# Side-chain swaps in a nanobody against a bacterial polymerase beta nucleotidyltransferase domain-containing protein

Target sequence: MRYRQTVLEREDEFMVKQYAMKALKKLRELLVRNFPEYVDRVILYGSQIDGKSKDYSDYDILVILKKPYDWKLKNEIYDKTWEIDFEYDILTDIRLISDYELETVKGKQSFISDALERGIVL

Starting nanobody (VHH), numbered sequentially along the chain: QVQLQESGGGLVQAGGSLRLSCAASGRLSDFYNVGWFRQAPGKEREFVAAIRWSDGRTKYVDSVKGRFTISRDNSKNTVYLEMNSLKPEDTAVYYCGAKDPGGSTGVSAEDYDYWGQGTQVTVSS

Predicted complex (target, then binder):
Amino acid sequence: MRYRQTVLEREDEFMVKQYAMKALKKLRELLVRNFPEYVDRVILYGSQIDGKSKDYSDYDILVILKKPYDWKLKNEIYDKTWEIDFEYDILTDIRLISDYELETVKGKQSFISDALERGIVL
Amino acid sequence: QVQLQESGGGLVQAGGSLRLSCAASGRLSDFYNVGWFRQAPGKEREFVAAIRWSDGRTKYVDSVKGRFTISRDNSKNTVYLEMNSLKPEDTAVYYCGAKDPGGSTGVSAEDYDYWGQGTQVTVSS
């Protein structure tokens, strides 16, 4: 009885994750296509992996860039991510970090470690 | 500095409609997005809807999809929330919020930089 109920709960979560994963893979494809000189990795992390979130549609995404970036590029990347959120009717929370910044104090933040160690590379 | 002012709240019976407005003293086009949030007594302020000023794309929390519509009017520097098929659980103080482009793309209340004073919406059964 207990295992059957757990399986049913996982099937519902699996179906939601499958739709979201399709959207997030499209997000990764869109970013690589539009910013091929900048995008290194796109990583899903945070509470959606552990199933502990108030908002089941809010997906934490870390985008790692090969090069330093300025405000204008950040906005262009964010605009592209909004296209995916709109088209697939999901909510993402996008954060950027460059390879250079990974070597600084910014790279020591706990969410960076979580993404690099436990995240799903898309 | 932007000052946001909500209006249009009130008392309405279940199934009814209201239209909220958010007027701003500064250009709303300068923000990443503008959104509506709500806070019921004893609860945290929660996301309702957001619109990106540059292209008009929208986001909604699941509980309001199909019932609420966020829109903008560039000439009036104003954001609207059209609320239809209202339910008693929609009762809350509704806030307009604006988000600077510098942070993440998230829609949590803690990510927003500027807030209005709120307008009360009460839906009676």

All structures and binding effects described here were computed rather than measured.

## Round 1: S104W

The S104W variant, altered in the nanobody's CDR3 loop, was predicted to bind worse than the starting design. Neither could be placed reliably on the target, so no contact explained the loss. The starting design remained the incumbent, the best design so far.

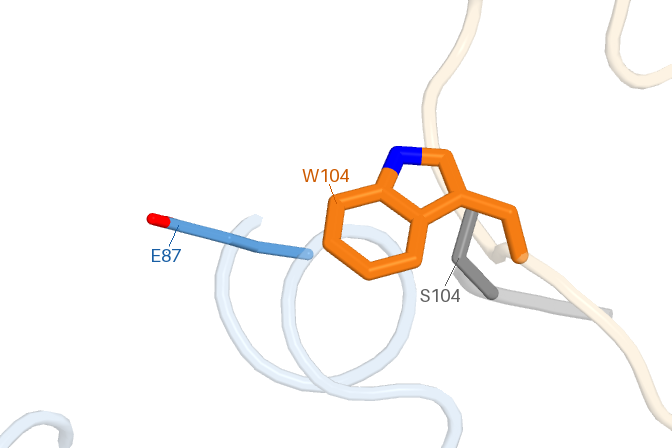
S104W near target E87, with the old binder laid onto the new pose (old side chain gray, new side chain orange, target residues blue). The close-ups each come from a single predicted structure, whose polar contacts are dashed; some don't hold up in repeat predictions, and the text doesn't count them.

## Round 2: G106D

With G106D in CDR3, predicted affinity went down. The swap exchanged a flexible glycine for a negatively charged residue, but the binding mode remained uncertain and the cause could not be traced. It was discarded.

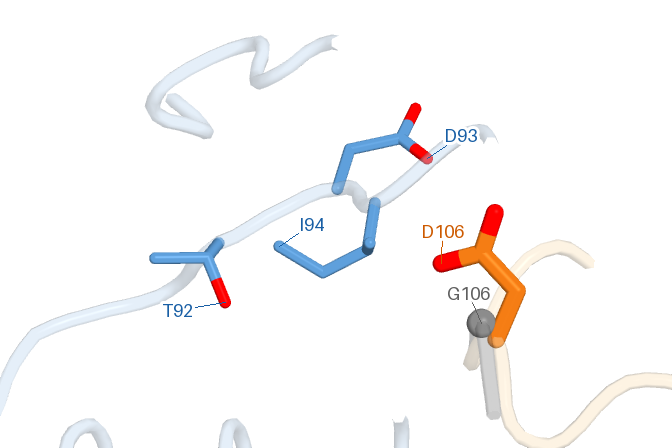
G106D near target T92, D93 and I94, with the old binder laid onto the new pose.

## Round 3: A50F, R52Y and G106N

For A50F and R52Y in CDR2 with G106N in CDR3, the predicted outcome was a loss of affinity. CDR2 gained aromatic bulk and lost a positive charge, but without a dependable pose the effect went unexplained. The incumbent stayed.

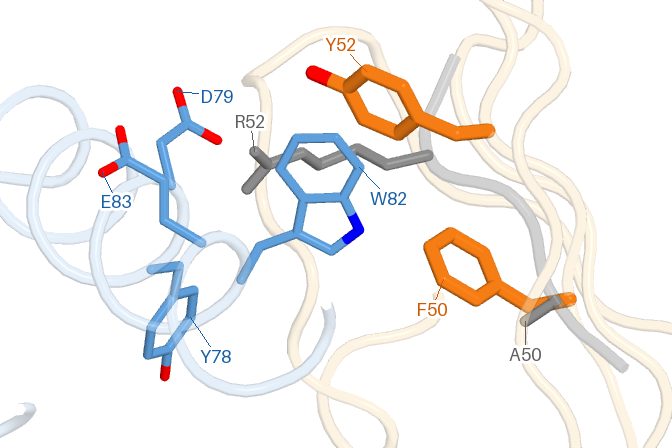
R52Y and A50F with target Y78, D79, W82 and E83.

## Round 4: R52I, G103L and T105R

Modelling R52I in CDR2 with G103L and T105R in CDR3 indicated impaired binding. The set in effect moved an arginine between loops and added aliphatic side chains. No clear interface emerged, and all three swaps were dropped.

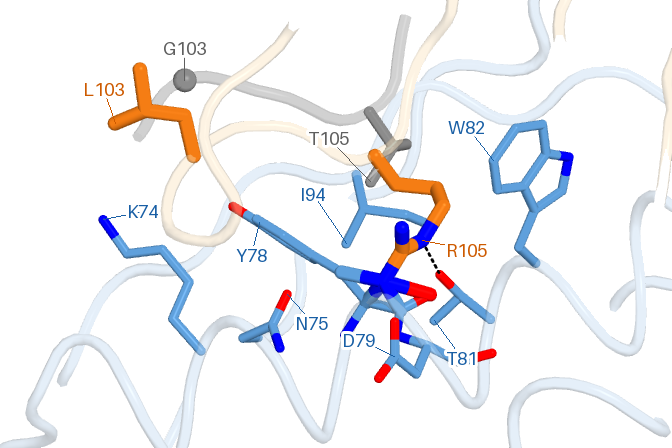
T105R and G103L with target residues including K74, Y78, D79 and W82.

## Round 5: S104R, V107A and S108L

As a result of S104R, V107A and S108L in CDR3, predicted affinity fell. Small polar serines gave way to larger residues while the valine was trimmed. Placement on the target was still doubtful, and none was kept.

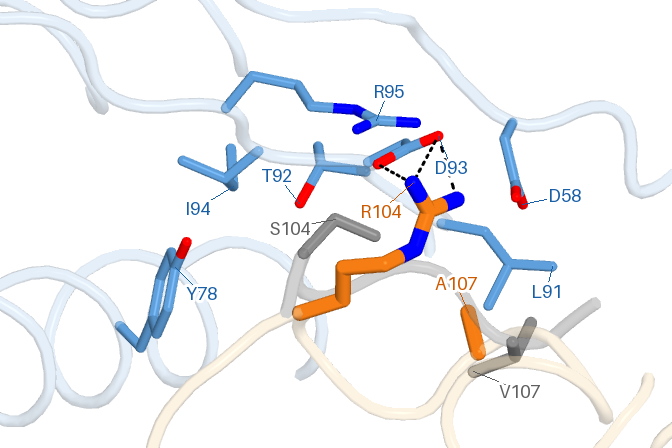
S104R and V107A with target D58, Y78 and L91 through R95.

## Round 6: T105I

The T105I variant was expected to bind the target less well. Isoleucine preserved threonine's branching in CDR3 but lacked its hydroxyl; whether that cost a hydrogen bond could not be judged from such uncertain poses. Threonine was retained.

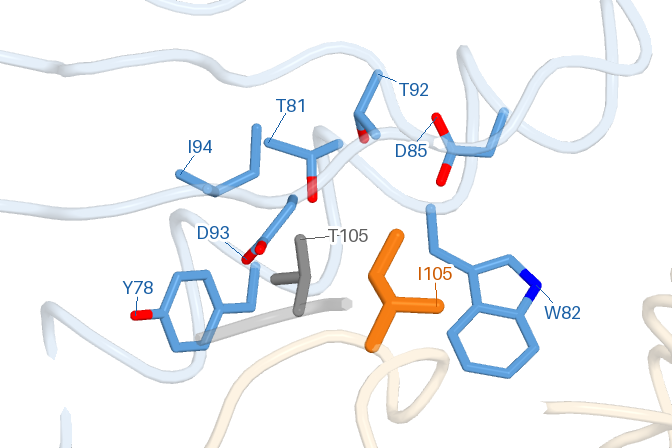
T105I with target residues including Y78, W82, T92 and I94.

## Round 7: Y32K, R52L and S104P

Computed affinity dropped with Y32K, R52L and S104P, one swap in each CDR. They respectively removed a ring, removed a charge and constrained the backbone. The unresolved complex offered no explanation, and the incumbent stood.

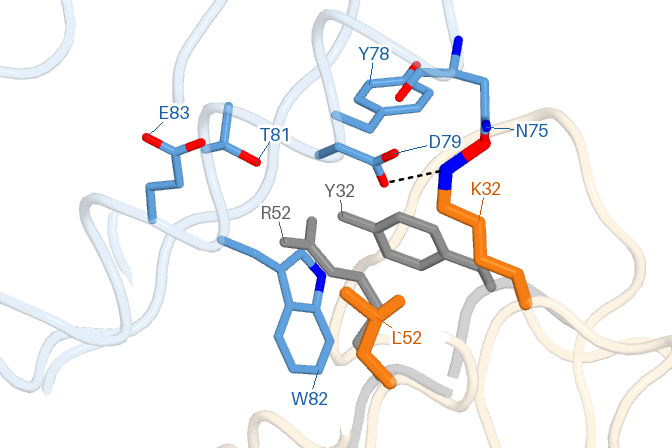
Y32K and R52L with target residues including N75, Y78, D79 and W82.

## Round 8: Y32V, R57W and T58D

The prediction for Y32V in CDR1 with R57W and T58D in CDR2 was reduced affinity. CDR1 lost an aromatic ring and CDR2 became more negative, but no trustworthy contacts linked either change to the result. The set was rejected.

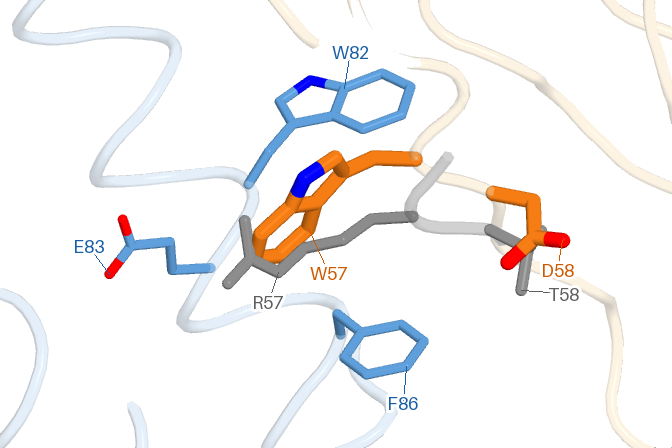
R57W and T58D with target W82, E83 and F86.

## Round 9: N33W and G103A

For N33W in CDR1 and G103A in CDR3, the model gave weaker binding. Both swaps added bulk without settling the nanobody's orientation, leaving the cause unknown. The starting design remained the incumbent.

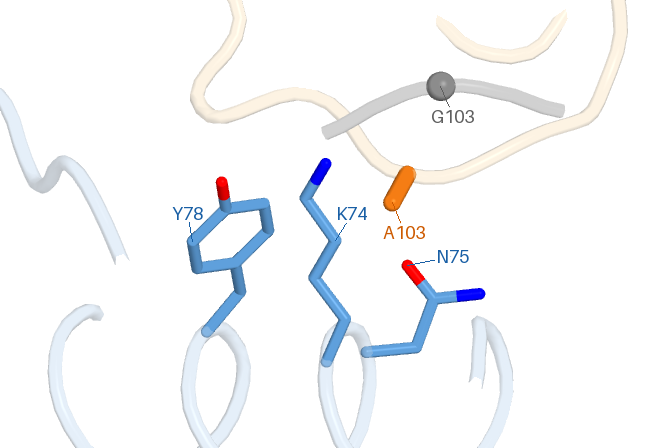
G103A near target K74, N75 and Y78, with the old binder laid onto the new pose.

## Round 10: G106V

As a result of G106V in CDR3, predicted affinity was gained. The nanobody now adopted a well-defined pose, with V106 resting against the target's helical residue W82. Nonpolar contact with the indole ring plausibly helped, and would have suited the aspartate tried earlier less well. This variant became the incumbent.

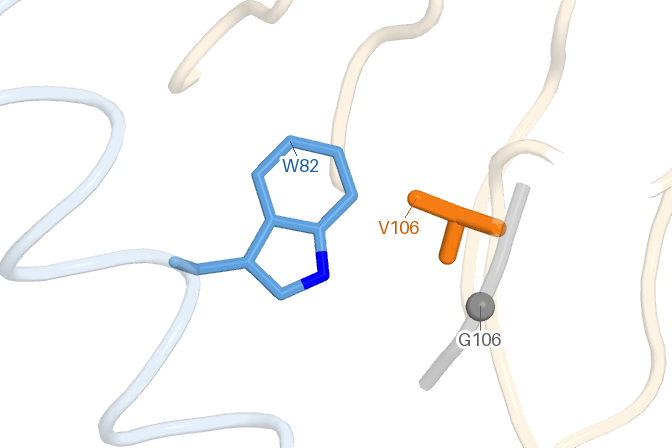
G106V beside target W82, with the old binder laid onto the new pose.

## Round 11: R52K

The R52K variant was predicted to bind better. Like the arginine, the lysine in CDR2 formed a salt bridge with target D79 and lay against target W82. Elsewhere, binder T105 gained packing against target D93 and R95. The slimmer cation may have let CDR3 settle onto that strand while preserving the charge pair. R52K was carried forward with G106V.

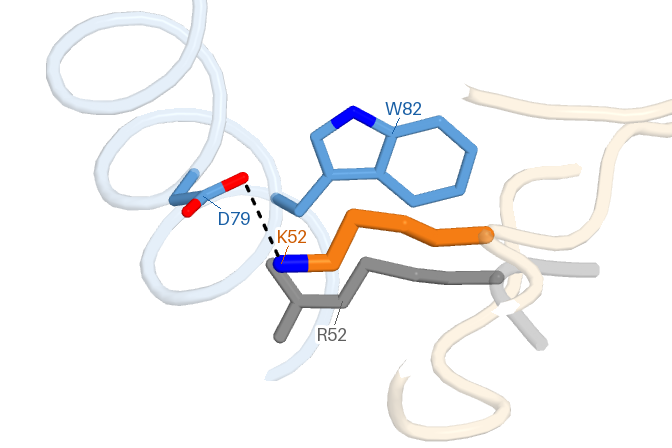
R52K with target D79 and W82.

## Round 12: S104L and D111W

Predicted affinity declined with S104L and D111W in CDR3. Binder S104 had made a backbone hydrogen bond to target Y78, whereas L104 only grazed target F86. Binder D111 had lightly touched target R95, and W111 found no stable partner. The pose also changed, suggesting that the original arrangement did not tolerate the bulkier pair. Neither swap was kept.

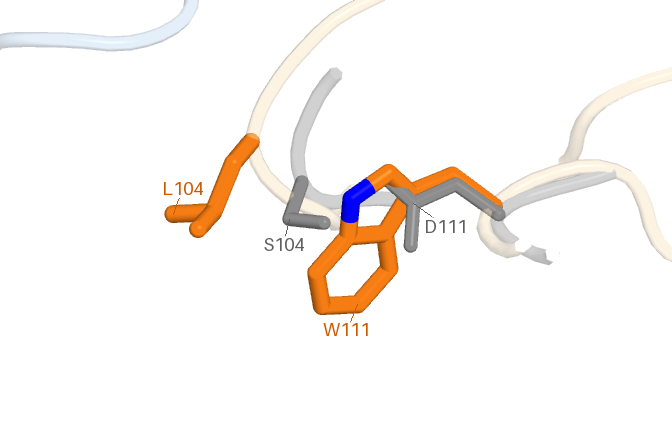
S104L and D111W, with the old binder laid onto the new pose and no target residue close enough to draw.

## Round 13: Y32H

For Y32H in CDR1, the predicted outcome was a large loss of affinity. The tyrosine had nestled against target N75, Y78 and W82, hydrogen bonding to W82 and to both the side chain and backbone of D79. Histidine kept the aromatic packing and the bond to the D79 side chain but lost the rest.

Binder S104 traded its bond to target Y78 for one to the I94 backbone, and binder T105 left target R95. New packing of binder R57 against target F86, and of binder V106 against target Y78, evidently did not compensate. The smaller ring probably lacked tyrosine's reach along the helix, and Y32 was retained.

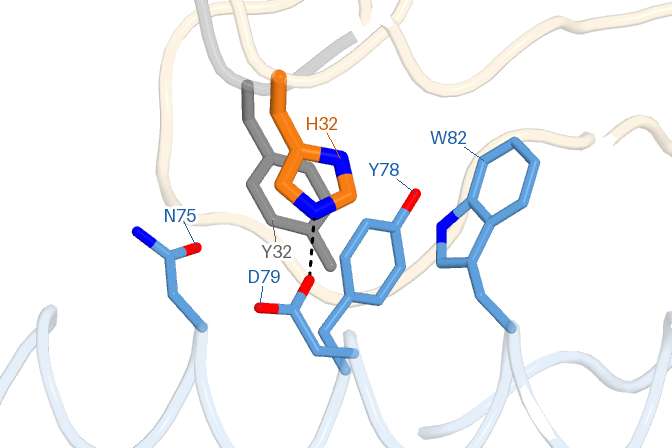
Y32H with target N75, Y78, D79 and W82.

## Round 14: Y32I, I51R and T58I

Modelling Y32I with the CDR2 swaps I51R and T58I indicated severely impaired binding. The variant could no longer be positioned reliably. Binder I51 and T58 had only brushed target W82, so removal of the well-connected Y32 was the likeliest cause, though this round did not isolate it. The incumbent was unchanged.

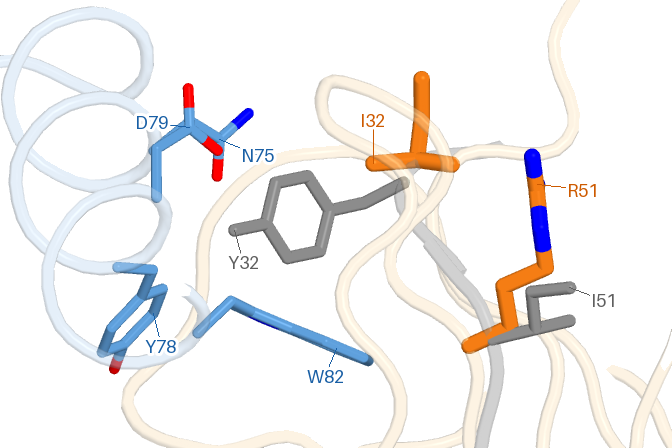
Y32I and I51R near target N75, Y78, D79 and W82, with the variant laid onto the earlier design's pose.

## Round 15: K52Q, R57H and K59F

As a result of K52Q, R57H and K59F in CDR2, much predicted affinity was lost, along with the defined pose. In the incumbent, K52 and K59 had formed salt bridges with target D79 and D85, respectively, and R57 had lain against target E83. All three had also contacted target W82. Stripping positive charge from a loop facing an acidic helix probably explained the loss, and the set was discarded.

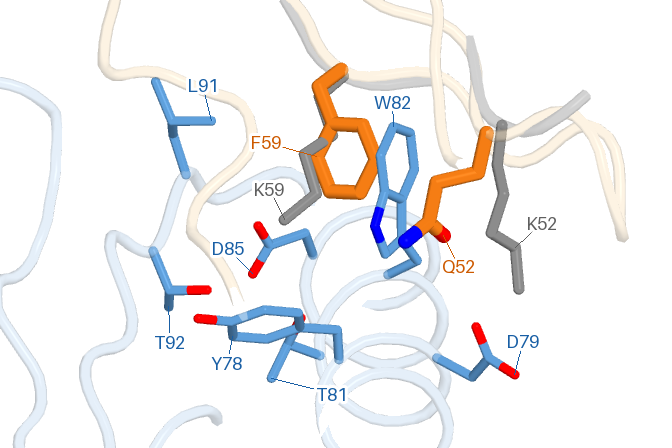
K59F and K52Q near target residues including D79, W82, D85 and L91, with the variant laid onto the earlier design's pose.

## Round 16: R57N and T58N

The variant carrying R57N and T58N in CDR2 was predicted to bind better. Binder R57 had rested against target W82 and E83, whereas N57 merely skimmed W82, as position 58 did before and after. Hydrogen bonds from binder Y32 to target W82 and from the binder S104 backbone to target Y78 also disappeared. The contacts therefore did not explain the gain. Both swaps entered the incumbent.

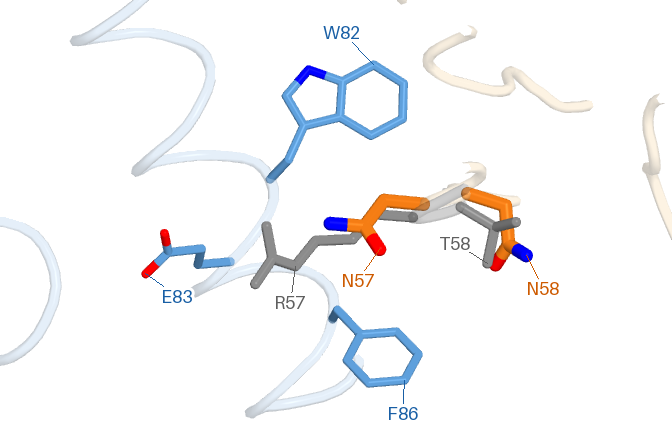
R57N and T58N with target W82, E83 and F86.

## Round 17: K59N

With K59N in CDR2, computed affinity fell sharply. The lysine had stretched across target W82, D85 and L91 and paired its charge with D85; with asparagine, no reliable pose remained. A short, neutral amide presumably could replace neither the hydrocarbon stem nor the salt bridge. K59 was retained.

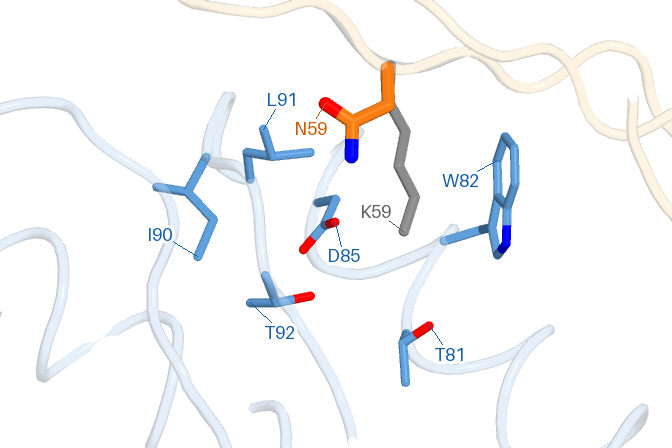
K59N near target residues including W82, D85 and L91, with the variant laid onto the earlier design's pose.

## Round 18: N57R, P101V and V106G

For N57R in CDR2 with P101V and V106G in CDR3, the predicted outcome was a gain of affinity. The restored R57 lay across target W82, E83 and F86, where asparagine had only skimmed W82. Binder V101 met target W71 as proline had, and the restored G106 gave up most of valine's contact with target W82.

Nearby, binder S104 gained a backbone hydrogen bond to target W82. Binder T105 exchanged its contacts with target D93 for packing against Y78 and a bond to the T92 backbone, while binder G103 lost its backbone bond to target K74. Removing proline and restoring glycine may have freed CDR3 to rearrange, but no single swap could be credited. All three were kept.

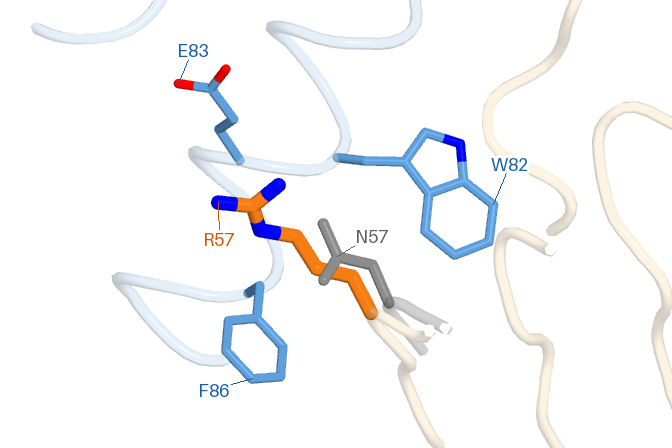
N57R with target W82, E83 and F86.

## The resulting design and what the predictions favored

The round 18 variant was the best overall and was predicted to bind far better than the start, with a confidently modelled interface. Its net changes were R52K, T58N and P101V, since G106V and R57N had been reversed.

Final sequence: QVQLQESGGGLVQAGGSLRLSCAASGRLSDFYNVGWFRQAPGKEREFVAAIKWSDGRNKYVDSVKGRFTISRDNSKNTVYLEMNSLKPEDTAVYYCGAKDVGGSTGVSAEDYDYWGQGTQVTVSS

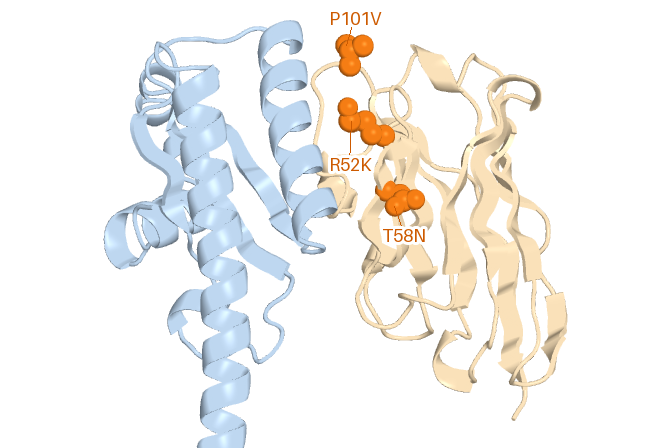
The whole final complex, with the target pale blue, the binder pale orange and side chains that differ from the start as orange spheres.

The predictions favored a binder that surrounded target W82 and matched the acidic residues along its helix. The clearest preferences were tyrosine at binder position 32, combining ring packing with hydrogen bonds to target D79, and a long cation at 59, reaching target D85 and L91. At binder position 52, lysine was preferred to arginine opposite target D79. Evidence for binder R57, N58 and V101 came only from combined swaps, and valine at 106 helped but proved dispensable.

In the favored design, CDR3 used small or polar residues: G102 and G103 bonded through their backbones to target N75, S104 bonded to target W82, and T105 bridged target Y78 and the strand at T92 and I94. Binder S108, E110 and D111 engaged target R95. Framework residues F47 and K65, never varied, met target L91 and D89, respectively.

The predictions argued most strongly against shrinking binder Y32 or replacing K59 with a neutral residue. More tentatively, they disfavored bulky side chains at 104, isoleucine at 105, an acid at 106 and loss of the positive charge at 52.